# Mutating a minibinder against the chaperone ShcV

The target is ShcV, a type III chaperone from Pseudomonadota.

Target sequence: MRAHELTRQLLREYSRHTSKPSVELNEQGAAVVTVDPDVTITLYLGEQADSLLFLADIIALTPSPRDDAMIRALLMHSFPGYRTRGGALLINEASNSLVFSYERKLNELTPVTLENVIGNLSQVVLYFRRKATELRLG

Starting binder sequence: GSLSIPINVDGETYYNYFDSDEPSEQELEDFARMLVEMKPDLTDEEINKIASKLSDEDKKKLIELYKKYKGQ

This is the structural model for those sequences.
Amino acid sequence: MRAHELTRQLLREYSRHTSKPSVELNEQGAAVVTVDPDVTITLYLGEQADSLLFLADIIALTPSPRDDAMIRALLMHSFPGYRTRGGALLINEASNSLVFSYERKLNELTPVTLENVIGNLSQVVLYFRRKATELRLG
Amino acid sequence: GSLSIPINVDGETYYNYFDSDEPSEQELEDFARMLVEMKPDLTDEEINKIASKLSDEDKKKLIELYKKYKGQ
């Protein structure tokens, strides 16, 4: 409950700071932020209530050898890169999509820091989307 | 953010944002990881040019982190 209120306060300040329309946690503890040019980042308050998880879609997957090869290439390219605290490329089985995941301790976030985390994540996501598309077509 | 740094990758530009011109160690670590991912063959001189807006101390730390993450 305190972490939920701290997160609500953080998102309220973030919305005001960036002049974005209201960014609010829903009843599942998730909020959605869209940043230009078209990156949607979903923020989740972690089950331990001490971290904020940032998730963004890279690309929808098909059951094909081409997409299997693309996934392998992205993982090989990213080694040893984004592990644990730096973020990760994951497969969301429910949506059958490649996603980028990043985690930050709630007590490390201010409205300014959150804006920069979201901005930096959007740049990493745009980069991975480009790489995924190139590898799929390639 | 208060400071943006452009990174050019094959004709596309990506940006890294810092809270201020005095980035935290975590911000430098995240930037180093982004650089390794996007441009894995940078020399020290190239990193210094990309990060020219940072202090000499922070550029040195960035180069150390870049080499650390590249070697993992």

All structures and binding outcomes here are computed estimates, and none has been measured.

## Tyr17Phe/Met38Ile

What is the verdict on Tyr17Phe/Met38Ile? It is predicted to be highly detrimental, so the starting binder remains the working design, the one each variant is built from and compared with.

Tyr17, on the binder's second strand, packs against target Asn116, Gly119 and Asn120, with a backbone hydrogen bond to Asn120. Met38, in the binder's first helix, rests on target Tyr127. The variant has no reliable bound pose. The missing hydroxyl or the stiffer, branched isoleucine could be responsible.

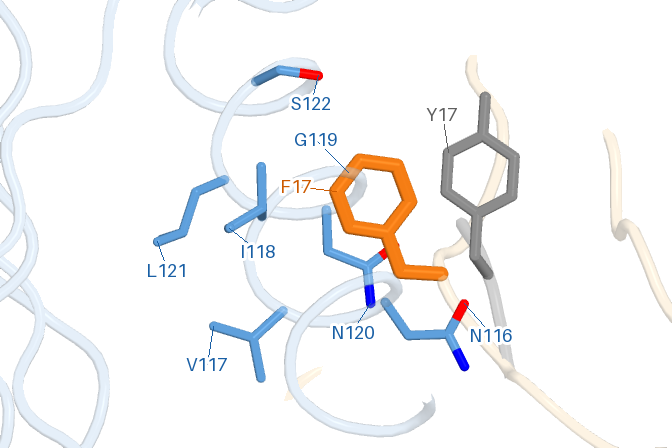
Tyr17Phe laid onto the earlier pose near target Asn116, Gly119 and Asn120, with the old side chain gray, the new one orange and target residues blue. Throughout, dashed lines are the polar contacts of just the one model drawn; some don't hold up in repeat predictions, and the text doesn't count them.

## Phe18Ala

Does Phe18Ala strengthen or weaken the complex? It weakens the predicted complex greatly and is dropped.

Phe18, on the binder's second strand, only grazes target Asn116, yet removing its ring leaves the binder's placement uncertain. So slight a contact does not explain the result.

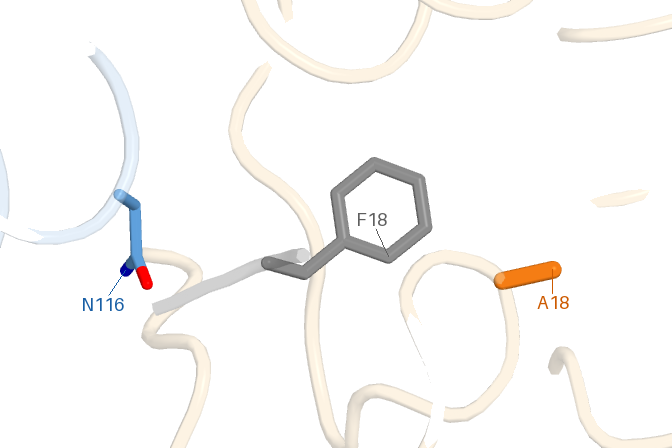
Phe18Ala laid onto the earlier pose beside target Asn116.

## Gly1Arg

Should the Gly1Arg variant bind worse than the working design? Yes, it is expected to bind far worse and is not kept.

Gly1, at the binder's N-terminus, makes a backbone hydrogen bond with target Asn116. With arginine, no convincing complex emerges. A long, charged side chain may be hard to fit so near the target's helix.

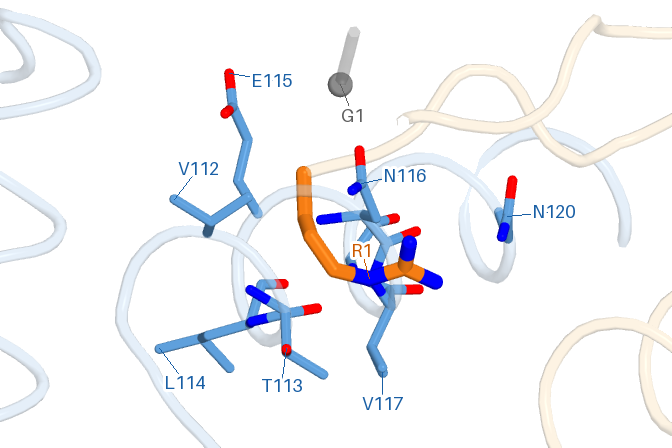
Gly1Arg laid onto the earlier pose near target Val112, Thr113 and Asn116.

## Met34Glu/Glu37Asp/Gln72Leu

Does Met34Glu/Glu37Asp/Gln72Leu bring about stronger binding? No, predicted binding weakens sharply, and the working design stands.

In the binder's first helix, Met34 packs on target Asn120 and Val124, while Glu37 lies against target Ser78, Tyr82, Tyr127 and Phe128 and hydrogen-bonds to Ser78. The binder's terminal Gln72 has no lasting contact. The variant cannot be placed reliably. Adding a charge at 34 and shortening the acid at 37 plausibly suit this largely nonpolar patch poorly, though no mutation is tested alone.

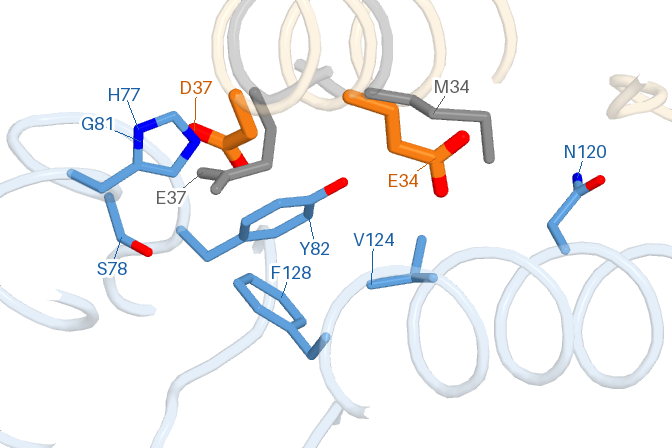
Glu37Asp and Met34Glu laid onto the earlier pose near target Tyr82, Val124 and Phe128.

## Asp30Glu

If the Asp30Glu variant were made, would it lose its grip? No, its grip is predicted to tighten, and it becomes the working design.

Asp30, in the binder's first helix, hydrogen-bonds to target Tyr102. Glu30 keeps that bond, packs against target Tyr102 and Arg85, and adds a backbone hydrogen bond with Arg85. The extra methylene probably lets the same charge reach farther into this arginine-flanked site. The gain comes despite the loss of hydrogen bonds from binder Gly1 to target Asn116 and from binder Glu37 to target Ser78.

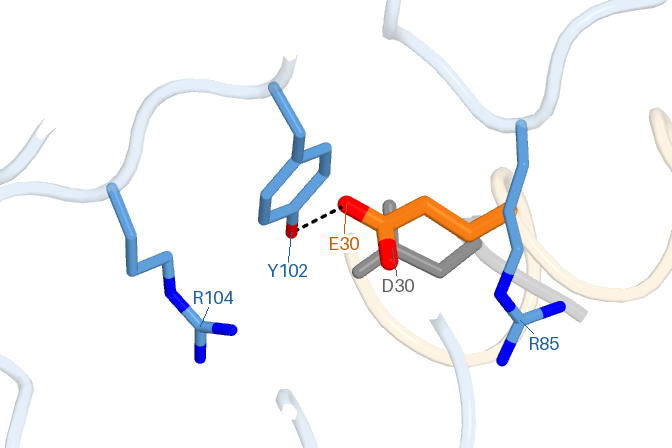
Asp30Glu with target Arg85, Tyr102 and Arg104.

## Phe18Ala/Asp19Asn/Arg33Leu

Is Phe18Ala/Asp19Asn/Arg33Leu a gain, a loss or neutral? It is a large predicted loss and is set aside.

Besides Phe18's faint contact, the binder's loop residue Asp19 hydrogen-bonds to target Thr113 and Asn116, and its helical Arg33 packs on target Tyr82. The variant finds no dependable pose. Phe18Ala has already done badly alone, so this says little about the other two mutations.

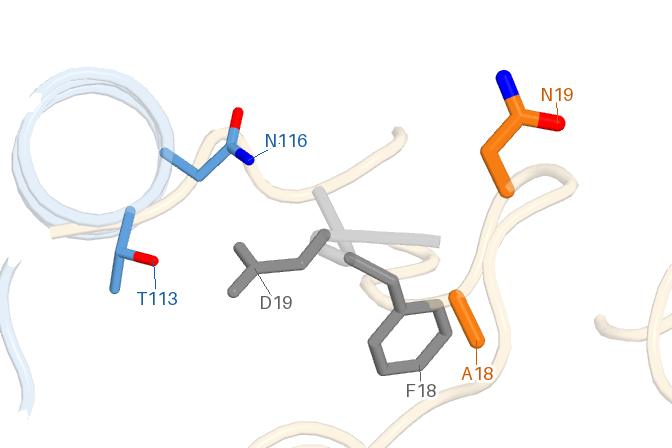
Asp19Asn and Phe18Ala laid onto the earlier pose near target Thr113 and Asn116.

## Tyr17Ser/Glu30Gln

How should Tyr17Ser/Glu30Gln be judged? It is computed to be very detrimental, and the working design is unchanged.

Serine removes the binder ring that covers target Asn116, Gly119 and Asn120. Glutamine keeps the length of binder Glu30 but removes its charge beside target Arg85 and Tyr102. Either change could explain why the modelled complex becomes unreliable.

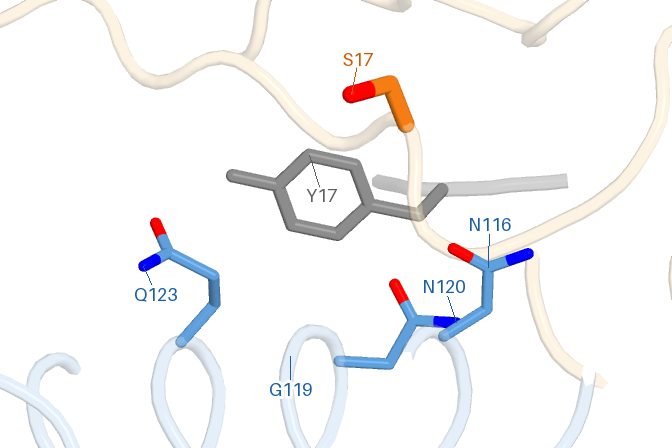
Tyr17Ser laid onto the earlier pose near target Asn116, Gly119, Asn120 and Gln123.

## Phe18Ala/Glu37Leu

Does Phe18Ala/Glu37Leu make the complex stronger or weaker? It makes it much weaker in the prediction and is discarded.

Binder Glu37 now packs on target Tyr127 and Phe128 and hydrogen-bonds to Tyr127. Leucine could suit those rings but cannot form a side-chain hydrogen bond. With no trustworthy pose, and Phe18Ala again present, leucine's own effect cannot be read.

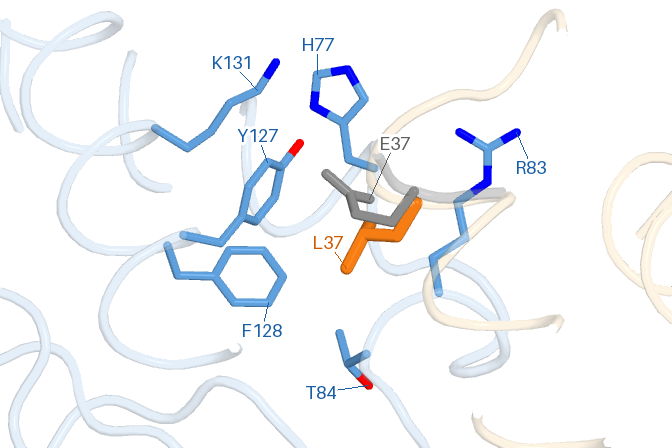
Glu37Leu laid onto the earlier pose near target His77, Tyr127 and Phe128.

## Phe31Arg/Lys70Gln

Is the Phe31Arg/Lys70Gln variant expected to bind worse than the working design? Yes, far worse, so neither mutation is kept.

Phe31, in the binder's first helix, just brushes target Arg85, and Lys70, in its third helix, makes no regular target contact. The variant has no well-defined placement. These sparse contacts explain little, though a new positive charge near Arg85 may be unfavorable.

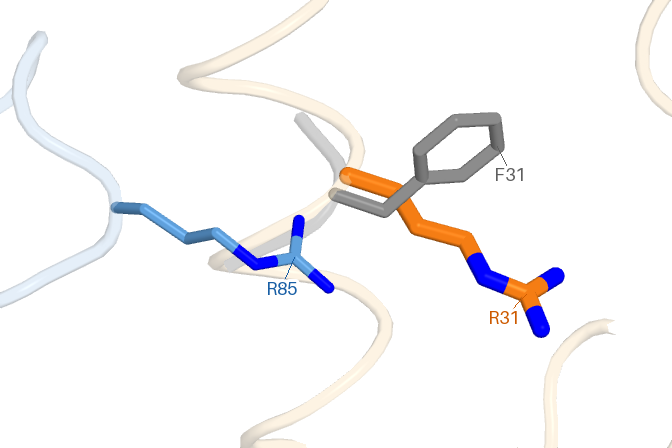
Phe31Arg laid onto the earlier pose beside target Arg85.

## Asp10Lys/Tyr14Phe/Arg33Lys

Does Asp10Lys/Tyr14Phe/Arg33Lys lead to stronger binding? No, modelled binding falls steeply, and the variant is dropped.

The binder's loop residue Asp10 has a backbone hydrogen bond with target Arg130. Its strand residue Tyr14 packs on target Leu126 and Tyr127, and its Arg33 on target Tyr82. No credible pose remains. Reversing the charge beside Arg130 is a plausible cause, but the two milder mutations cannot be cleared.

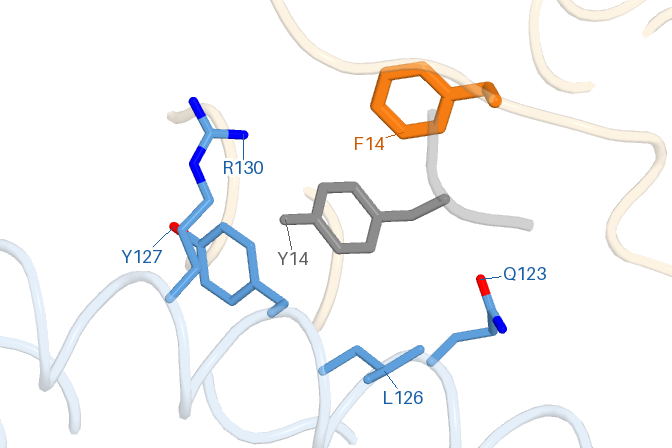
Tyr14Phe laid onto the earlier pose near target Leu126, Tyr127 and Arg130.

## Glu12Pro/Tyr14Gln

Would the Glu12Pro/Tyr14Gln variant lose its hold on the target? Yes, its hold is predicted to loosen greatly, so the working design stays.

On the binder's second strand, Glu12 lies against target Arg130 and Tyr14 against target Leu126 and Tyr127. The variant's position on the target is unresolved. Proline lacks a backbone NH and may distort the strand, while glutamine gives up an aromatic packing surface.

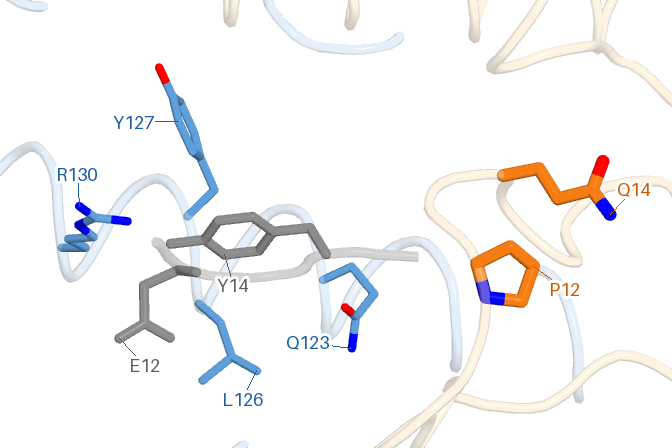
Tyr14Gln and Glu12Pro laid onto the earlier pose near target Leu126, Tyr127 and Arg130.

## Phe31Lys

Does Phe31Lys count as a gain, a loss or neutral? It counts as a large predicted loss and is not carried forward.

As with arginine at this binder position, no reliable complex forms in the model, and here the mutation stands alone. Phe31's marginal contact with target Arg85 hardly accounts for that. The ring may support the binder's fold, or a positive charge may be repelled by Arg85.

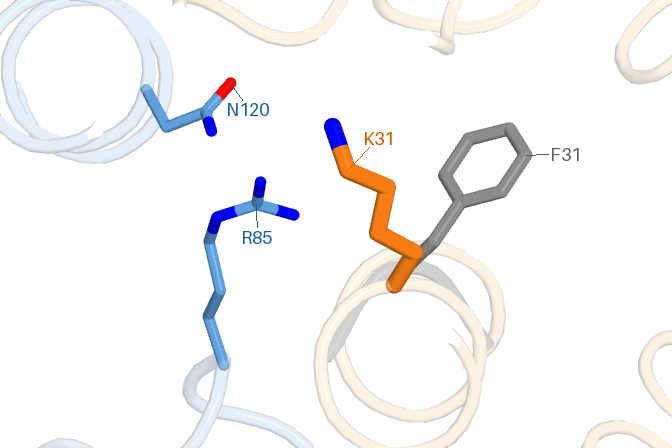
Phe31Lys laid onto the earlier pose near target Arg85 and Asn120.

## Asn16Tyr/Asp19Asn/Glu37Leu

What is the verdict on Asn16Tyr/Asp19Asn/Glu37Leu? It is predicted to be beneficial, and all three mutations enter the working design.

On the binder's second strand, Asn16's hydrogen bond to target Arg85 gives way to Tyr16 packing on target Asn120. Binder Asn19 keeps the hydrogen bond to target Asn116 and exchanges Thr113 for packing on Val112. Binder Leu37 loses glutamate's side-chain bond to target Tyr127 but packs on Ser78 and Tyr82 as well as Tyr127 and Phe128, with backbone hydrogen bonds to His77 and Tyr127.

Elsewhere, binder Arg33 gains a hydrogen bond to the backbone of target Gly81, and binder Glu30 stops packing on Arg85. Better nonpolar packing may explain the gain, but this variant cannot divide the credit.

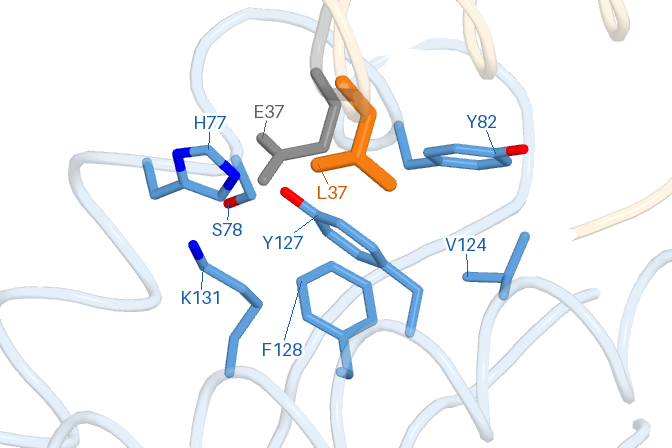
Glu37Leu among target His77, Ser78, Tyr82, Tyr127 and Phe128.

## Leu37Glu

Does Leu37Glu strengthen the complex or weaken it? It weakens the modelled complex severely, so leucine stays.

Restoring glutamate removes the binder's leucine from among target Tyr82, Tyr127 and Phe128, and the pose becomes doubtful. This isolates position 37: with binder Tyr16 and Asn19 present, leucine matters, probably because the aromatic patch prefers a nonpolar partner. Earlier designs accommodate glutamate, so the size of the penalty seems to depend on the other residues.

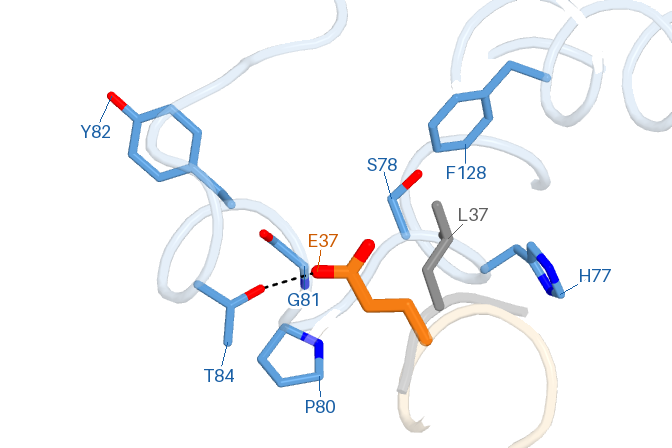
Leu37Glu laid onto the earlier pose near target Ser78, Tyr82 and Phe128.

## Phe18Ala/Arg33Leu

Should the Phe18Ala/Arg33Leu variant bind worse than the working design? No, it is expected to bind better, and it takes over as the working design.

Binder Ala18, like phenylalanine, only skims target Asn116. Binder Leu33 gives up arginine's hydrogen bonds to target Gly81 and Thr84, keeps the packing on Gly81 and Tyr82, and adds packing on Arg85. Removing a positive charge beside Arg85 may help. Binder Glu30 and Met34 also gain contacts with target Asn120, while binder Gln26 stops packing on target Arg104.

Neither mutation is isolated here. Both appear in an earlier unfavorable variant that lacks Tyr16 and Leu37, which suggests that their effect depends on the surrounding sequence.

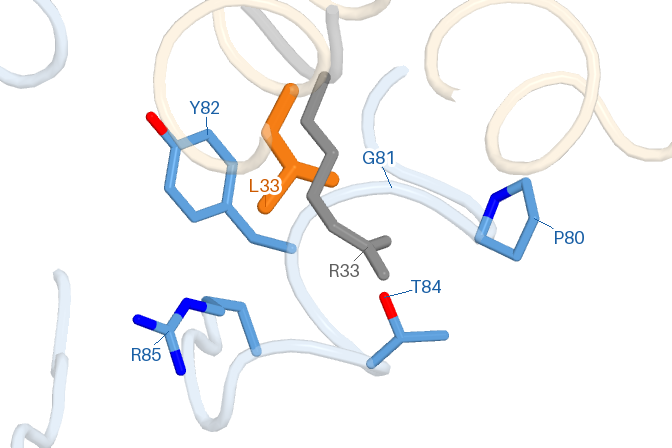
Arg33Leu with target Gly81, Tyr82, Thr84 and Arg85.

## Asp10Gln/Glu12Asp/Tyr69Arg

Does Asp10Gln/Glu12Asp/Tyr69Arg bring about stronger binding? No, predicted binding is much weaker, and the variant is not kept.

Binder Gln10 hydrogen-bonds to target Arg130 in place of Asp10's backbone bond, and binder Asp12 forms a salt bridge with Arg130 where Glu12 packed. In the binder's third helix, Arg69, like tyrosine, only grazes the target around Pro80 and Gly81.

Meanwhile, binder Val9 loses its backbone bond to Arg130, Asn19 its packing on target Val112, and Glu29 its salt bridge with target Arg85. These losses may outweigh the new polar contacts, though no single mutation can be blamed.

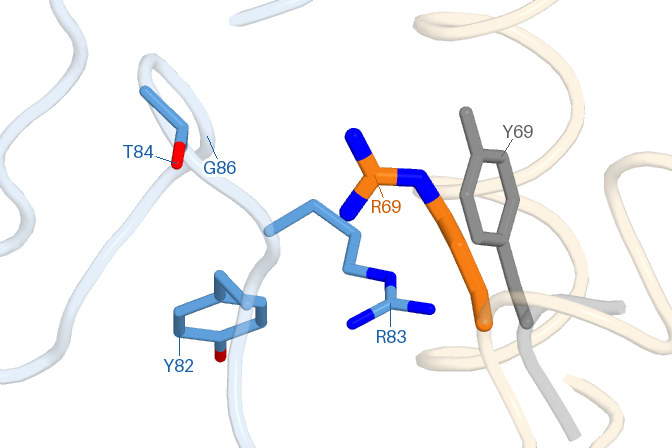
Tyr69Arg near target Tyr82, Arg83, Thr84 and Gly86.

## The final design and what ShcV wants

The best design carries Asn16Tyr/Phe18Ala/Asp19Asn/Asp30Glu/Arg33Leu/Glu37Leu. It has a confidently modelled interface and is predicted to bind far better than the starting binder.

Final binder sequence: GSLSIPINVDGETYYYYANSDEPSEQELEEFALMLVLMKPDLTDEEINKIASKLSDEDKKKLIELYKKYKGQ

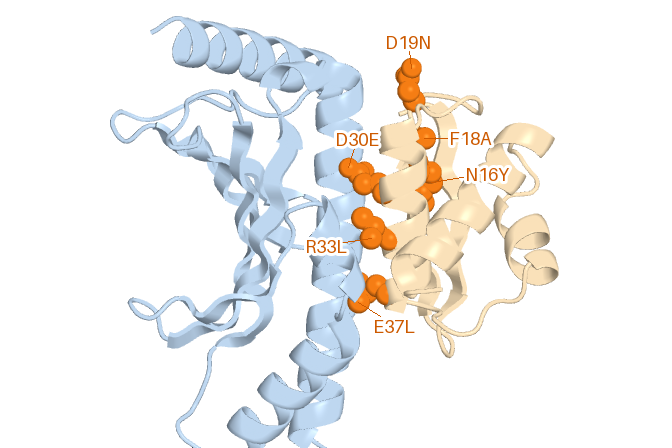
The whole final complex, with the target pale blue, the binder pale orange and the side chains that differ from the start as orange spheres.

The predictions favor a binder helix with a nonpolar face: Leu33 against target Gly81, Tyr82 and Arg85, and Met34, Leu37 and Met38 across target Val124, Tyr127 and Phe128. Beside that face they favor acids, with binder Glu29 pairing with target Arg85 and Glu30 reaching target Tyr102, Arg104 and Asn120. Glu30 and Leu37 have the firmest support, since single mutations test both.

Along the binder's strand, the favored design lays Tyr14, Tyr16 and Tyr17 against the target helix from Asn116 to Tyr127. Binder Val9 and Asp10 hold target Arg130 through backbone hydrogen bonds, with Glu12 packed alongside.

The predictions disfavor arginine at binder position 1, a positive charge in place of Phe31, and a return to an acid at 37. Variants that replace Tyr14 or Tyr17, or alter the residues facing Arg130, also fare badly, though always with other mutations present. Alanine at 18 is tolerated only in the last combination, so each mutation is best judged in the design that will carry it.